Substitutions in a minibinder against a NifU C-terminal domain protein

A methionine set between acidic residues on a β-strand is the landmark of this site on the NIF system FeS cluster assembly NifU C-terminal domain-containing protein, from candidate-phyla bacteria. The site spans neighbouring strands and a helical face. Nothing here is measured: all structures and effects come from computational prediction.

Target sequence: MAGKKTTNKKTDFLKLSIDDQVEAVHNALSDEVYPQLEMHGGGMEIMDIEGTDVLIRYYGACGHCPISESITLPFIEETLQKKVDSKIKVVIV

Starting binder, 79 residues: NDIENWSEEEIAREIERTSERLKSLSDSDLEEFERLDGIIGQLFRAVGKKDSPRARELMKAIRRLPRIAYRRMKKAAAQ

A model of the two together, with the target as the first chain:
Amino acid sequence: MAGKKTTNKKTDFLKLSIDDQVEAVHNALSDEVYPQLEMHGGGMEIMDIEGTDVLIRYYGACGHCPISESITLPFIEETLQKKVDSKIKVVIV
Amino acid sequence: NDIENWSEEEIAREIERTSERLKSLSDSDLEEFERLDGIIGQLFRAVGKKDSPRARELMKAIRRLPRIAYRRMKKAAAQ
């Protein structure tokens, strides 16, 4: 019986354990986002996930640079919406 | 010394120490939370440079630490 999957791959995110959700987000960000943050001397951590809200915090130079926050946040959110789940919202905490 | 140069065994021990510190930390020790958060960032960088089955296990363990810290701080703020 295939009955628990009612939608495409993007709704499977909510069925993952918290550990698997965190891993999926990290994997989605590793190709482009993390190298960009490292290039600017910074980083980010996933603080928690609440439903499709991914709560993050910036560290290093990126945490102090308003331009980096402006440019990087939309990029992170779009990357996660494309690769993980279209309903993801990224929240800085 | 720089955690990024640590062996996988040294990193594993620091993950456990940091986890234990986070669980035992008083809700009012905000300065220590910030210090431990800095260590978590260093652990991510150190393990991210490694490519082994052990490093992948360590990465999963490190990924839990920010959530443990955040949930404790959020709980403390709600009181």

The binder initially meets the target with helices 2 and 3. Substitutions are always in the binder, and each mutant is built on and compared with the current lead, at first the starting design.

(1) Y70R is expected to hurt greatly. Y70, in helix 3, lies against target M47, D48, L55 and V93, and with arginine there the binder has no reliable placement. A flexible, charged side chain probably covers this mostly nonpolar patch less well than a ring.

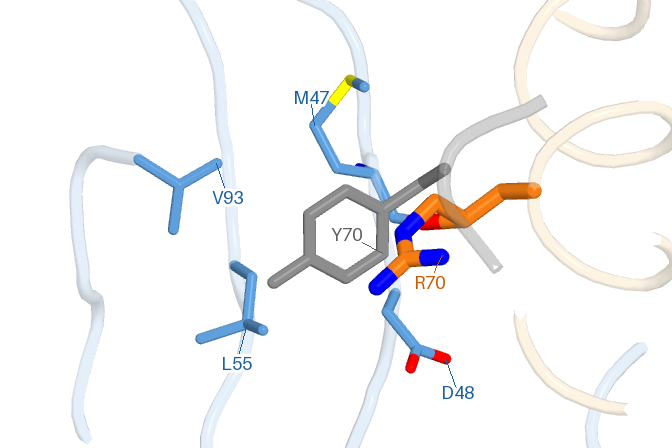
Y70R beside target M47, D48, L55 and V93, with the old side chain gray, the new one orange and target residues blue. These views use one predicted model apiece and draw its polar contacts as dashes; a bond that most other predictions lack is treated as absent in the text.

(2) Together, K60A, R64P and Y70K are expected to hurt severely. In helix 3, K60 only grazes target E23, but R64 forms a salt bridge with target D19. The mutant's position is uncertain. Loss of that bridge, loss of the tyrosine ring and a helix-disrupting proline could each contribute.

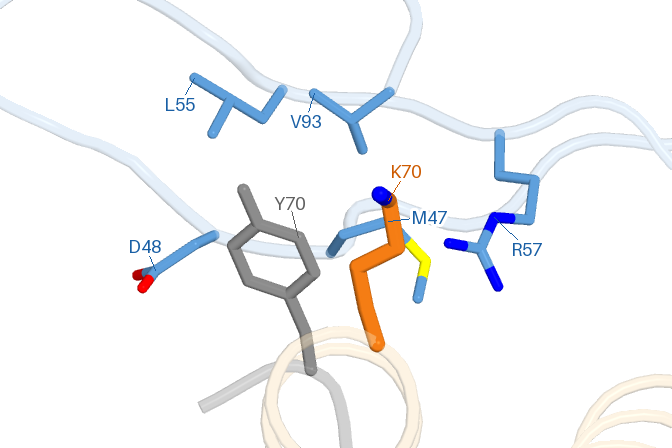
Y70K, overlaid on the earlier pose, near target M47, D48, L55, R57 and V93.

(3) For D37K, P66K and R67E, the expectation is that they hurt badly, leaving no dependable complex. D37K in helix 2 removes a like charge near target E45, and P66K in helix 3 offers that glutamate a partner. R67, however, bridges to target D19 and touches target I18 and D48, so a glutamate there may be repelled enough to outweigh any gain.

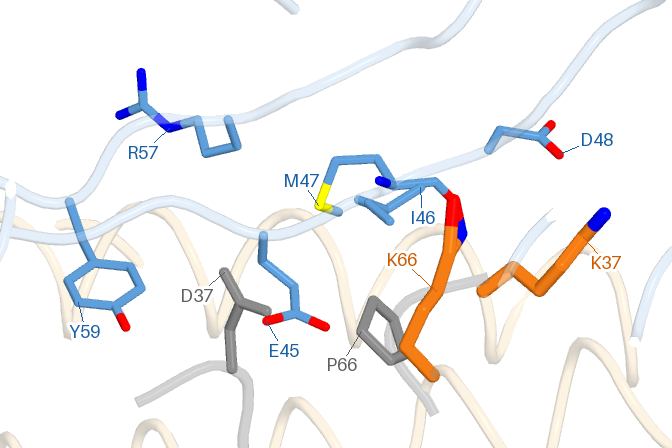
P66K and D37K with target E45, I46, M47, D48, R57 and Y59.

(4) R64N alone is expected to hurt a great deal. Asparagine is short and neutral and cannot reproduce the salt bridge to target D19. The binder no longer docks convincingly, which suggests that this arrangement relies on the bridge.

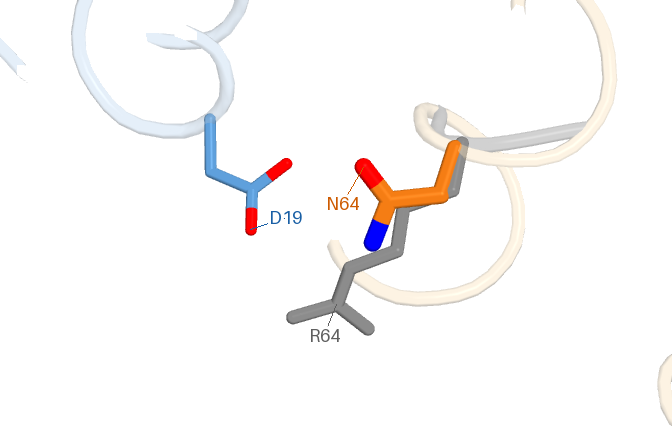
R64N, overlaid on the earlier pose, beside target D19.

(5) I62V is expected to help, and becomes the current lead. Neither side chain at this helix 3 position keeps contact with the target, so direct contacts do not explain the gain. Removing a methyl group may adjust how the binder's helices fit together. In the new lead, binder F44 only brushes target E45, having previously rested on target H26.

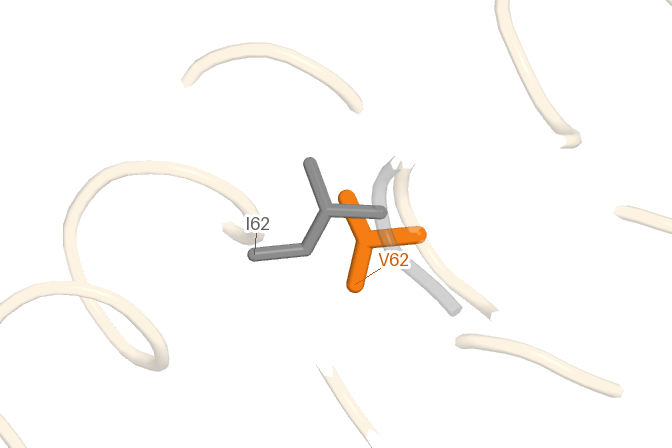
I62V, with no target residue close enough to draw.

(6) Combining F44M, R64E and Y70F is expected to hurt sharply. F44, in helix 2, has little contact to lose, whereas R64E sets an acid opposite target D19 and Y70F removes the hydroxyl from the ring over target M47. No trustworthy pose results, and the three effects cannot be separated.

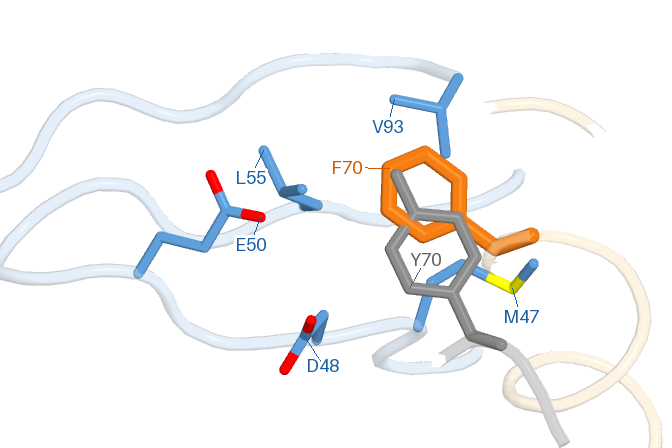
Y70F with target M47, D48, E50, L55 and V93.

(7) F44H is expected to make little difference, and the lead stays. The phenylalanine's marginal contact with target E45 gives way to a smaller, more polar ring with no persistent partner. The position appears to contribute little in this lead.

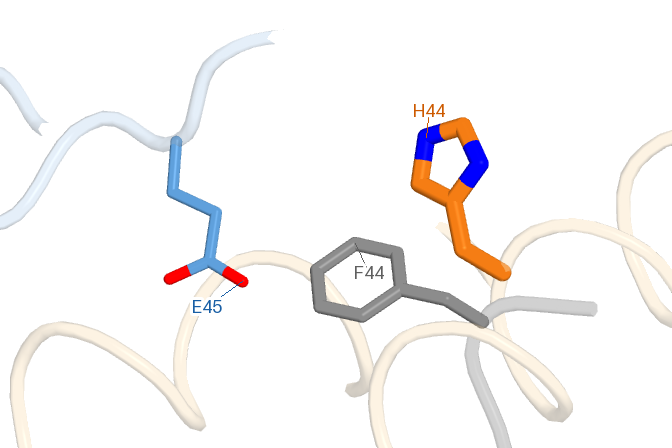
F44H beside target E45.

(8) The set I40K, F44H and Y70L is expected to hurt heavily, and the binder's placement becomes doubtful. I40, in helix 2, only skims target E45, and F44H was neutral alone. Suspicion falls on the added lysine or on leucine, which is nonpolar but may be too short to span target M47, L55 and V93.

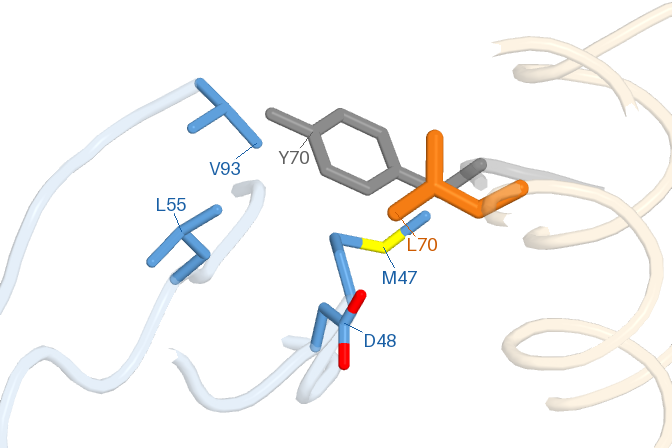
Y70L against target M47, D48, L55 and V93.

(9) V62L, R64E and P66R are expected to hurt, although less drastically. L62 stays clear of the target, and E64 loses the bridge to target D19. Where proline merely touched target E45, R66 forms a salt bridge with it and reaches target M47. Elsewhere, binder D37 pairs with target R57, while binder R45 bridges to target E45 and meets target Y59. These gains may partly offset the lost bridge, but the mutant is not kept.

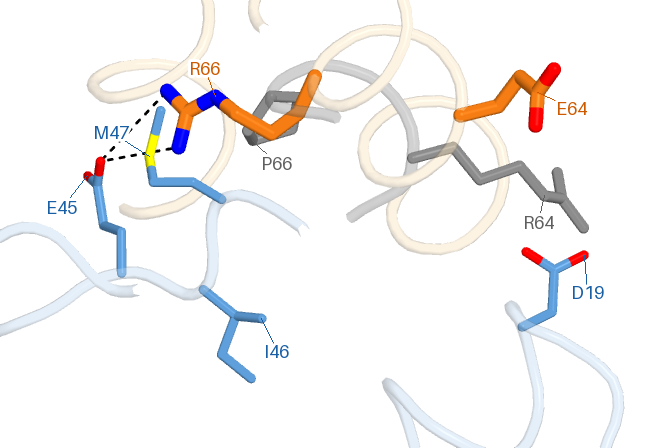
P66R and R64E with target D19, E45, I46 and M47.

(10) With K60F, R64K and Y70F, the change is expected to hurt greatly. K60F places an aromatic ring near acidic target E23, R64K keeps the charge facing target D19 but shortens its reach, and Y70F drops the hydroxyl. Two substitutions are conservative, yet the predicted docking is unreliable, with no single cause identifiable.

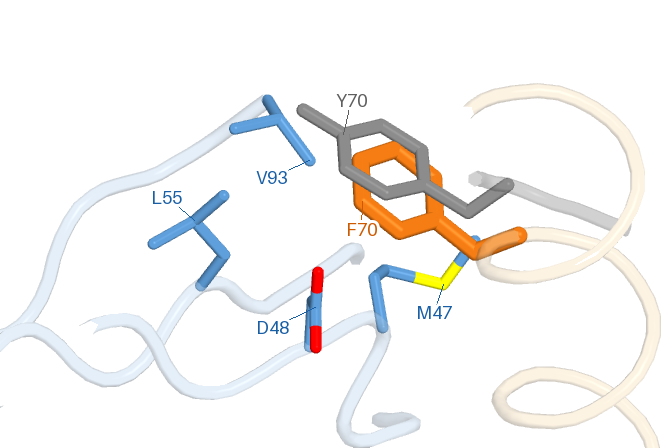
Y70F over target M47, D48, L55 and V93.

(11) P66L, R67H and Y70F are expected to hurt severely, giving no settled pose. Leucine offers no charge to target E45, and the shorter, mostly neutral histidine is unlikely to preserve R67's bridge to target D19. Every mutant containing Y70F has fared badly, but always with other substitutions, so the hydroxyl's own role is unresolved.

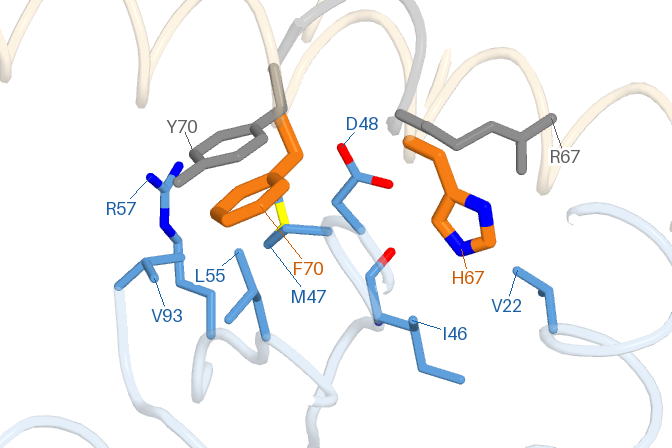
Y70F and R67H, overlaid on the earlier pose, near target V22, I46, M47, D48, L55, R57 and V93.

(12) Introducing F44Y, R64K and R71H is expected to hurt badly. R71, in helix 3, lies along target D48 and forms a salt bridge that histidine would struggle to match. With the arginine facing target D19 also replaced, two charge pairs may weaken at once, and the complex is poorly defined. F44Y alters only a marginal contact.

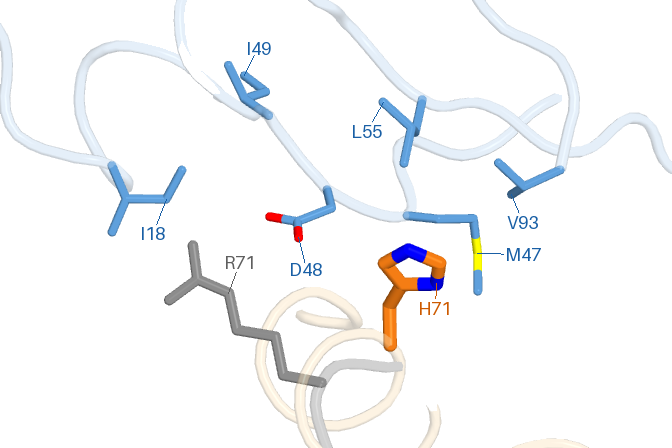
R71H among target I18, M47, D48, I49, L55 and V93.

(13) S28G is expected to hurt. The residue sits in a binder loop and has no lasting target contact before or after, so the interface offers no explanation. Glycine may loosen the loop leading into helix 2.

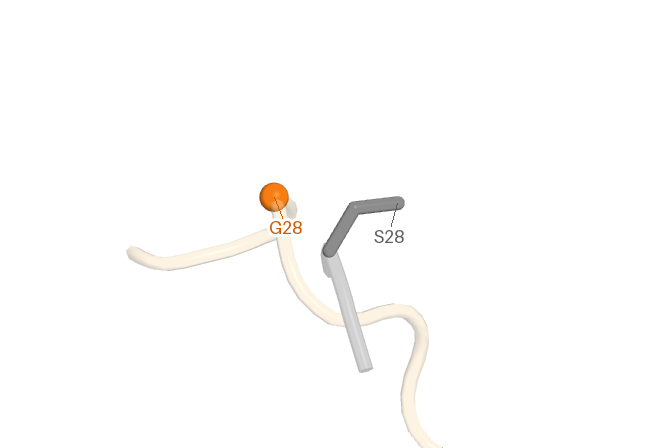
S28G, with no target residue within drawing distance.

(14) On its own, R64E is expected to hurt greatly. An arginine that touches and pairs with target D19 becomes a like charge, and the binder loses its well-defined position. Mutant 9 carries the same reversal yet stays docked, which suggests that V62L or, more plausibly, P66R compensates there.

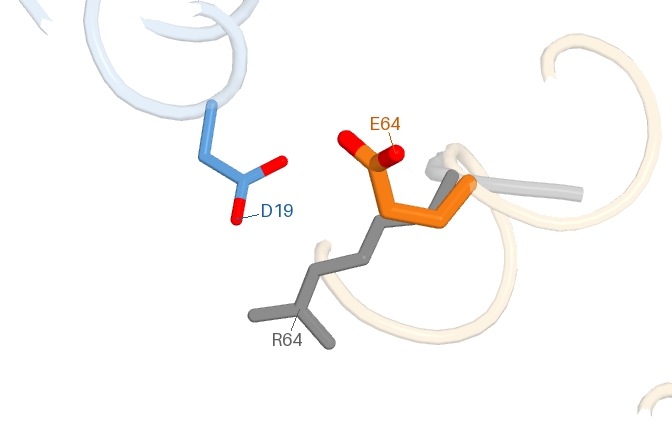
R64E, overlaid on the earlier pose, beside target D19.

(15) I40M, K60E and R64Y together are expected to hurt severely. I40M changes a slight contact with target E45, while the other two strip positive charge from opposite target E23 and D19. No credible pose emerges, consistent with this acidic target helix preferring basic partners.

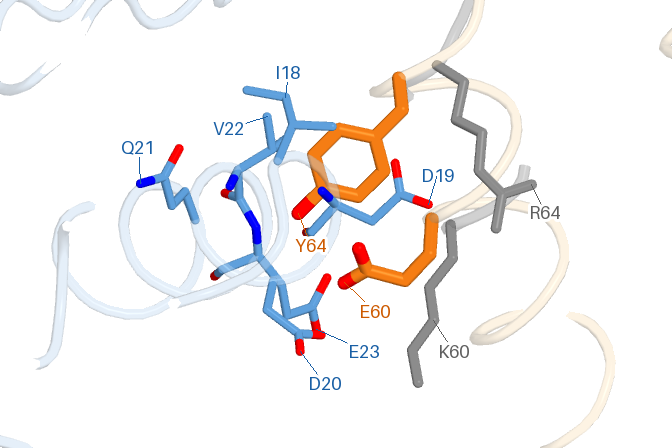
R64Y and K60E, overlaid on the earlier pose, along target I18, D19, D20, Q21, V22 and E23.

(16) R64N, P66Y and Y70R are expected to leave matters about unchanged, so the lead stays. The binder adopts a different pose. N64 has no steady partner, Y66 moves onto target M47, D48 and V93, and R70 bridges to target E50 while touching target L55. R64N and Y70R were each very damaging alone, so the new tyrosine seems to rescue them by taking over much of the patch that Y70 covered.

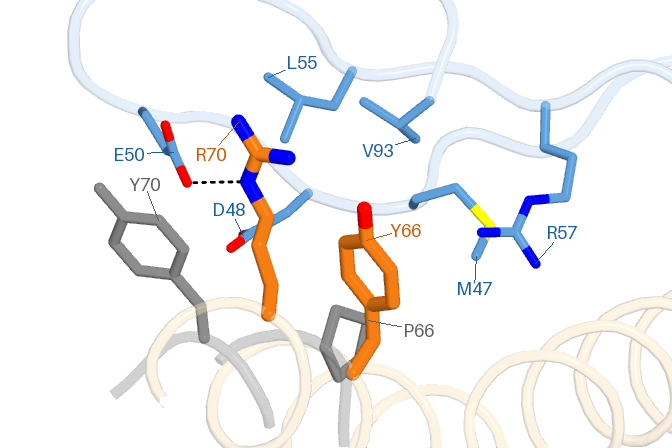
Y70R and P66Y, with the old binder overlaid on the new pose, near target M47, D48, E50, L55, R57 and V93.

(17) L30I, F44H and P66R are expected to help greatly, and this mutant becomes the current lead, retaining I62V. Position 30, in helix 2, remains away from the target, and H44 now rests against target E45. R66 bridges to target E45 and touches target M47, despite the like charge of target R57 nearby. Binder D37 pairs with that R57, binder R45 meets target Y59, and binder R63 hydrogen-bonds to target H26. Several of these contacts also appear in mutant 9, making P66R the likeliest contributor, though it is never tested alone.

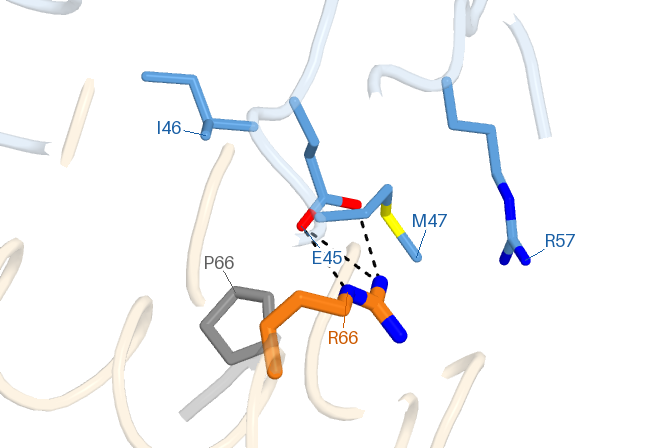
P66R with target E45, I46, M47 and R57.

(18) Y70K is expected to hurt greatly. The tyrosine still covers target M47, D48, L55 and V93 in this lead, and with lysine the docking becomes uncertain. As in mutant 1, a basic side chain seems a poor replacement when no other ring takes over the patch.

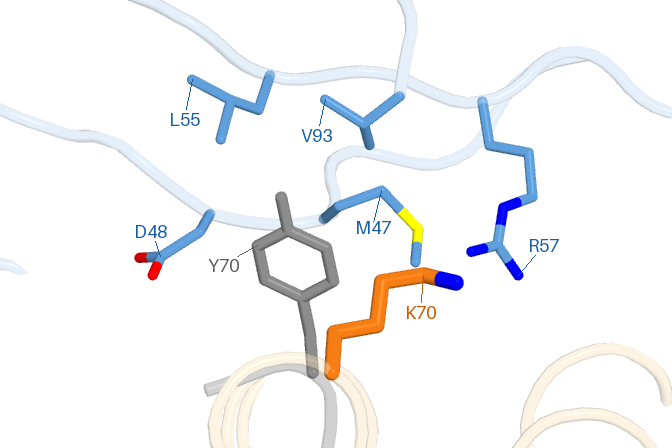
Y70K, overlaid on the earlier pose, with target M47, D48, L55, R57 and V93.

(19) R63K, R64I and R71L, all in helix 3, are expected to hurt severely, and the pose shifts. K63 loses the arginine's hydrogen bonds to target H26 and Y34. Position 64, which only grazes target D19 in this lead, now lies against target V22 and H26. L71 touches target I18 and D48 but cannot form the salt bridge. The new nonpolar contacts apparently fail to replace the polar ones.

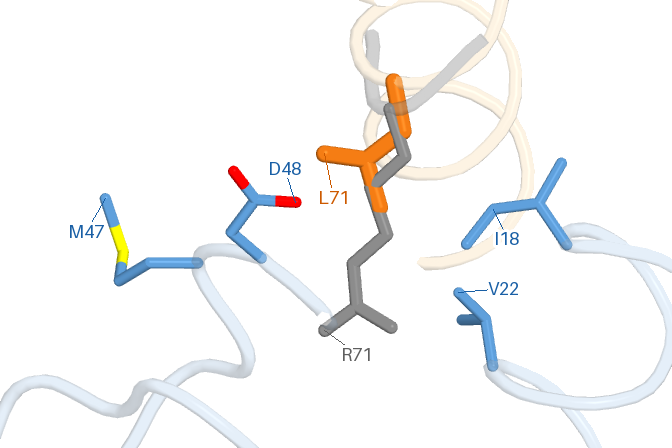
R71L, with the old binder overlaid on the new pose, near target I18, V22, M47 and D48.

The best design is mutant 17, carrying L30I, F44H, I62V and P66R. It is predicted to be far better than the start, with a confidently modelled interface.

Final sequence: NDIENWSEEEIAREIERTSERLKSLSDSDIEEFERLDGIIGQLHRAVGKKDSPRARELMKAVRRLRRIAYRRMKKAAAQ

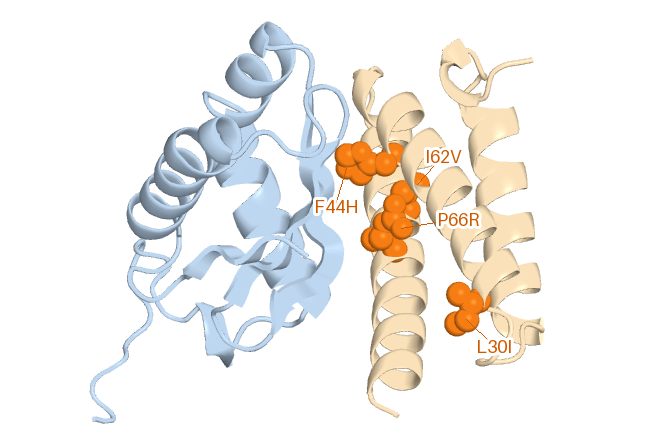
The final complex, with the target pale blue, the binder pale orange and side chains that differ from the start as orange spheres.

The predictions favor an aromatic ring over target M47, L55 and V93, best supplied by binder Y70, surrounded by long basic side chains. In the final model, binder R66 pairs with target E45, R67 with target D19, R71 with target D48, K74 with target E50 and R56 with target E23. Binder R63 hydrogen-bonds to target H26 and Y34. From helix 2, D37 supplies an acid for target R57, and R45 lies against target Y59. Arginine is also favored at binder position 64, although its contact with target D19 is slight in the final model, while position 44 accepts either phenylalanine or histidine.

The predictions disfavor leaving the nonpolar patch without a tyrosine, placing acids opposite target D19, exchanging the interface arginines for shorter or neutral residues, and putting glycine at binder loop position 28. The evidence is firmest at binder positions 28, 62, 64 and 70, where single substitutions change the outcome. Most other preferences are inferred from contacts and combined substitutions.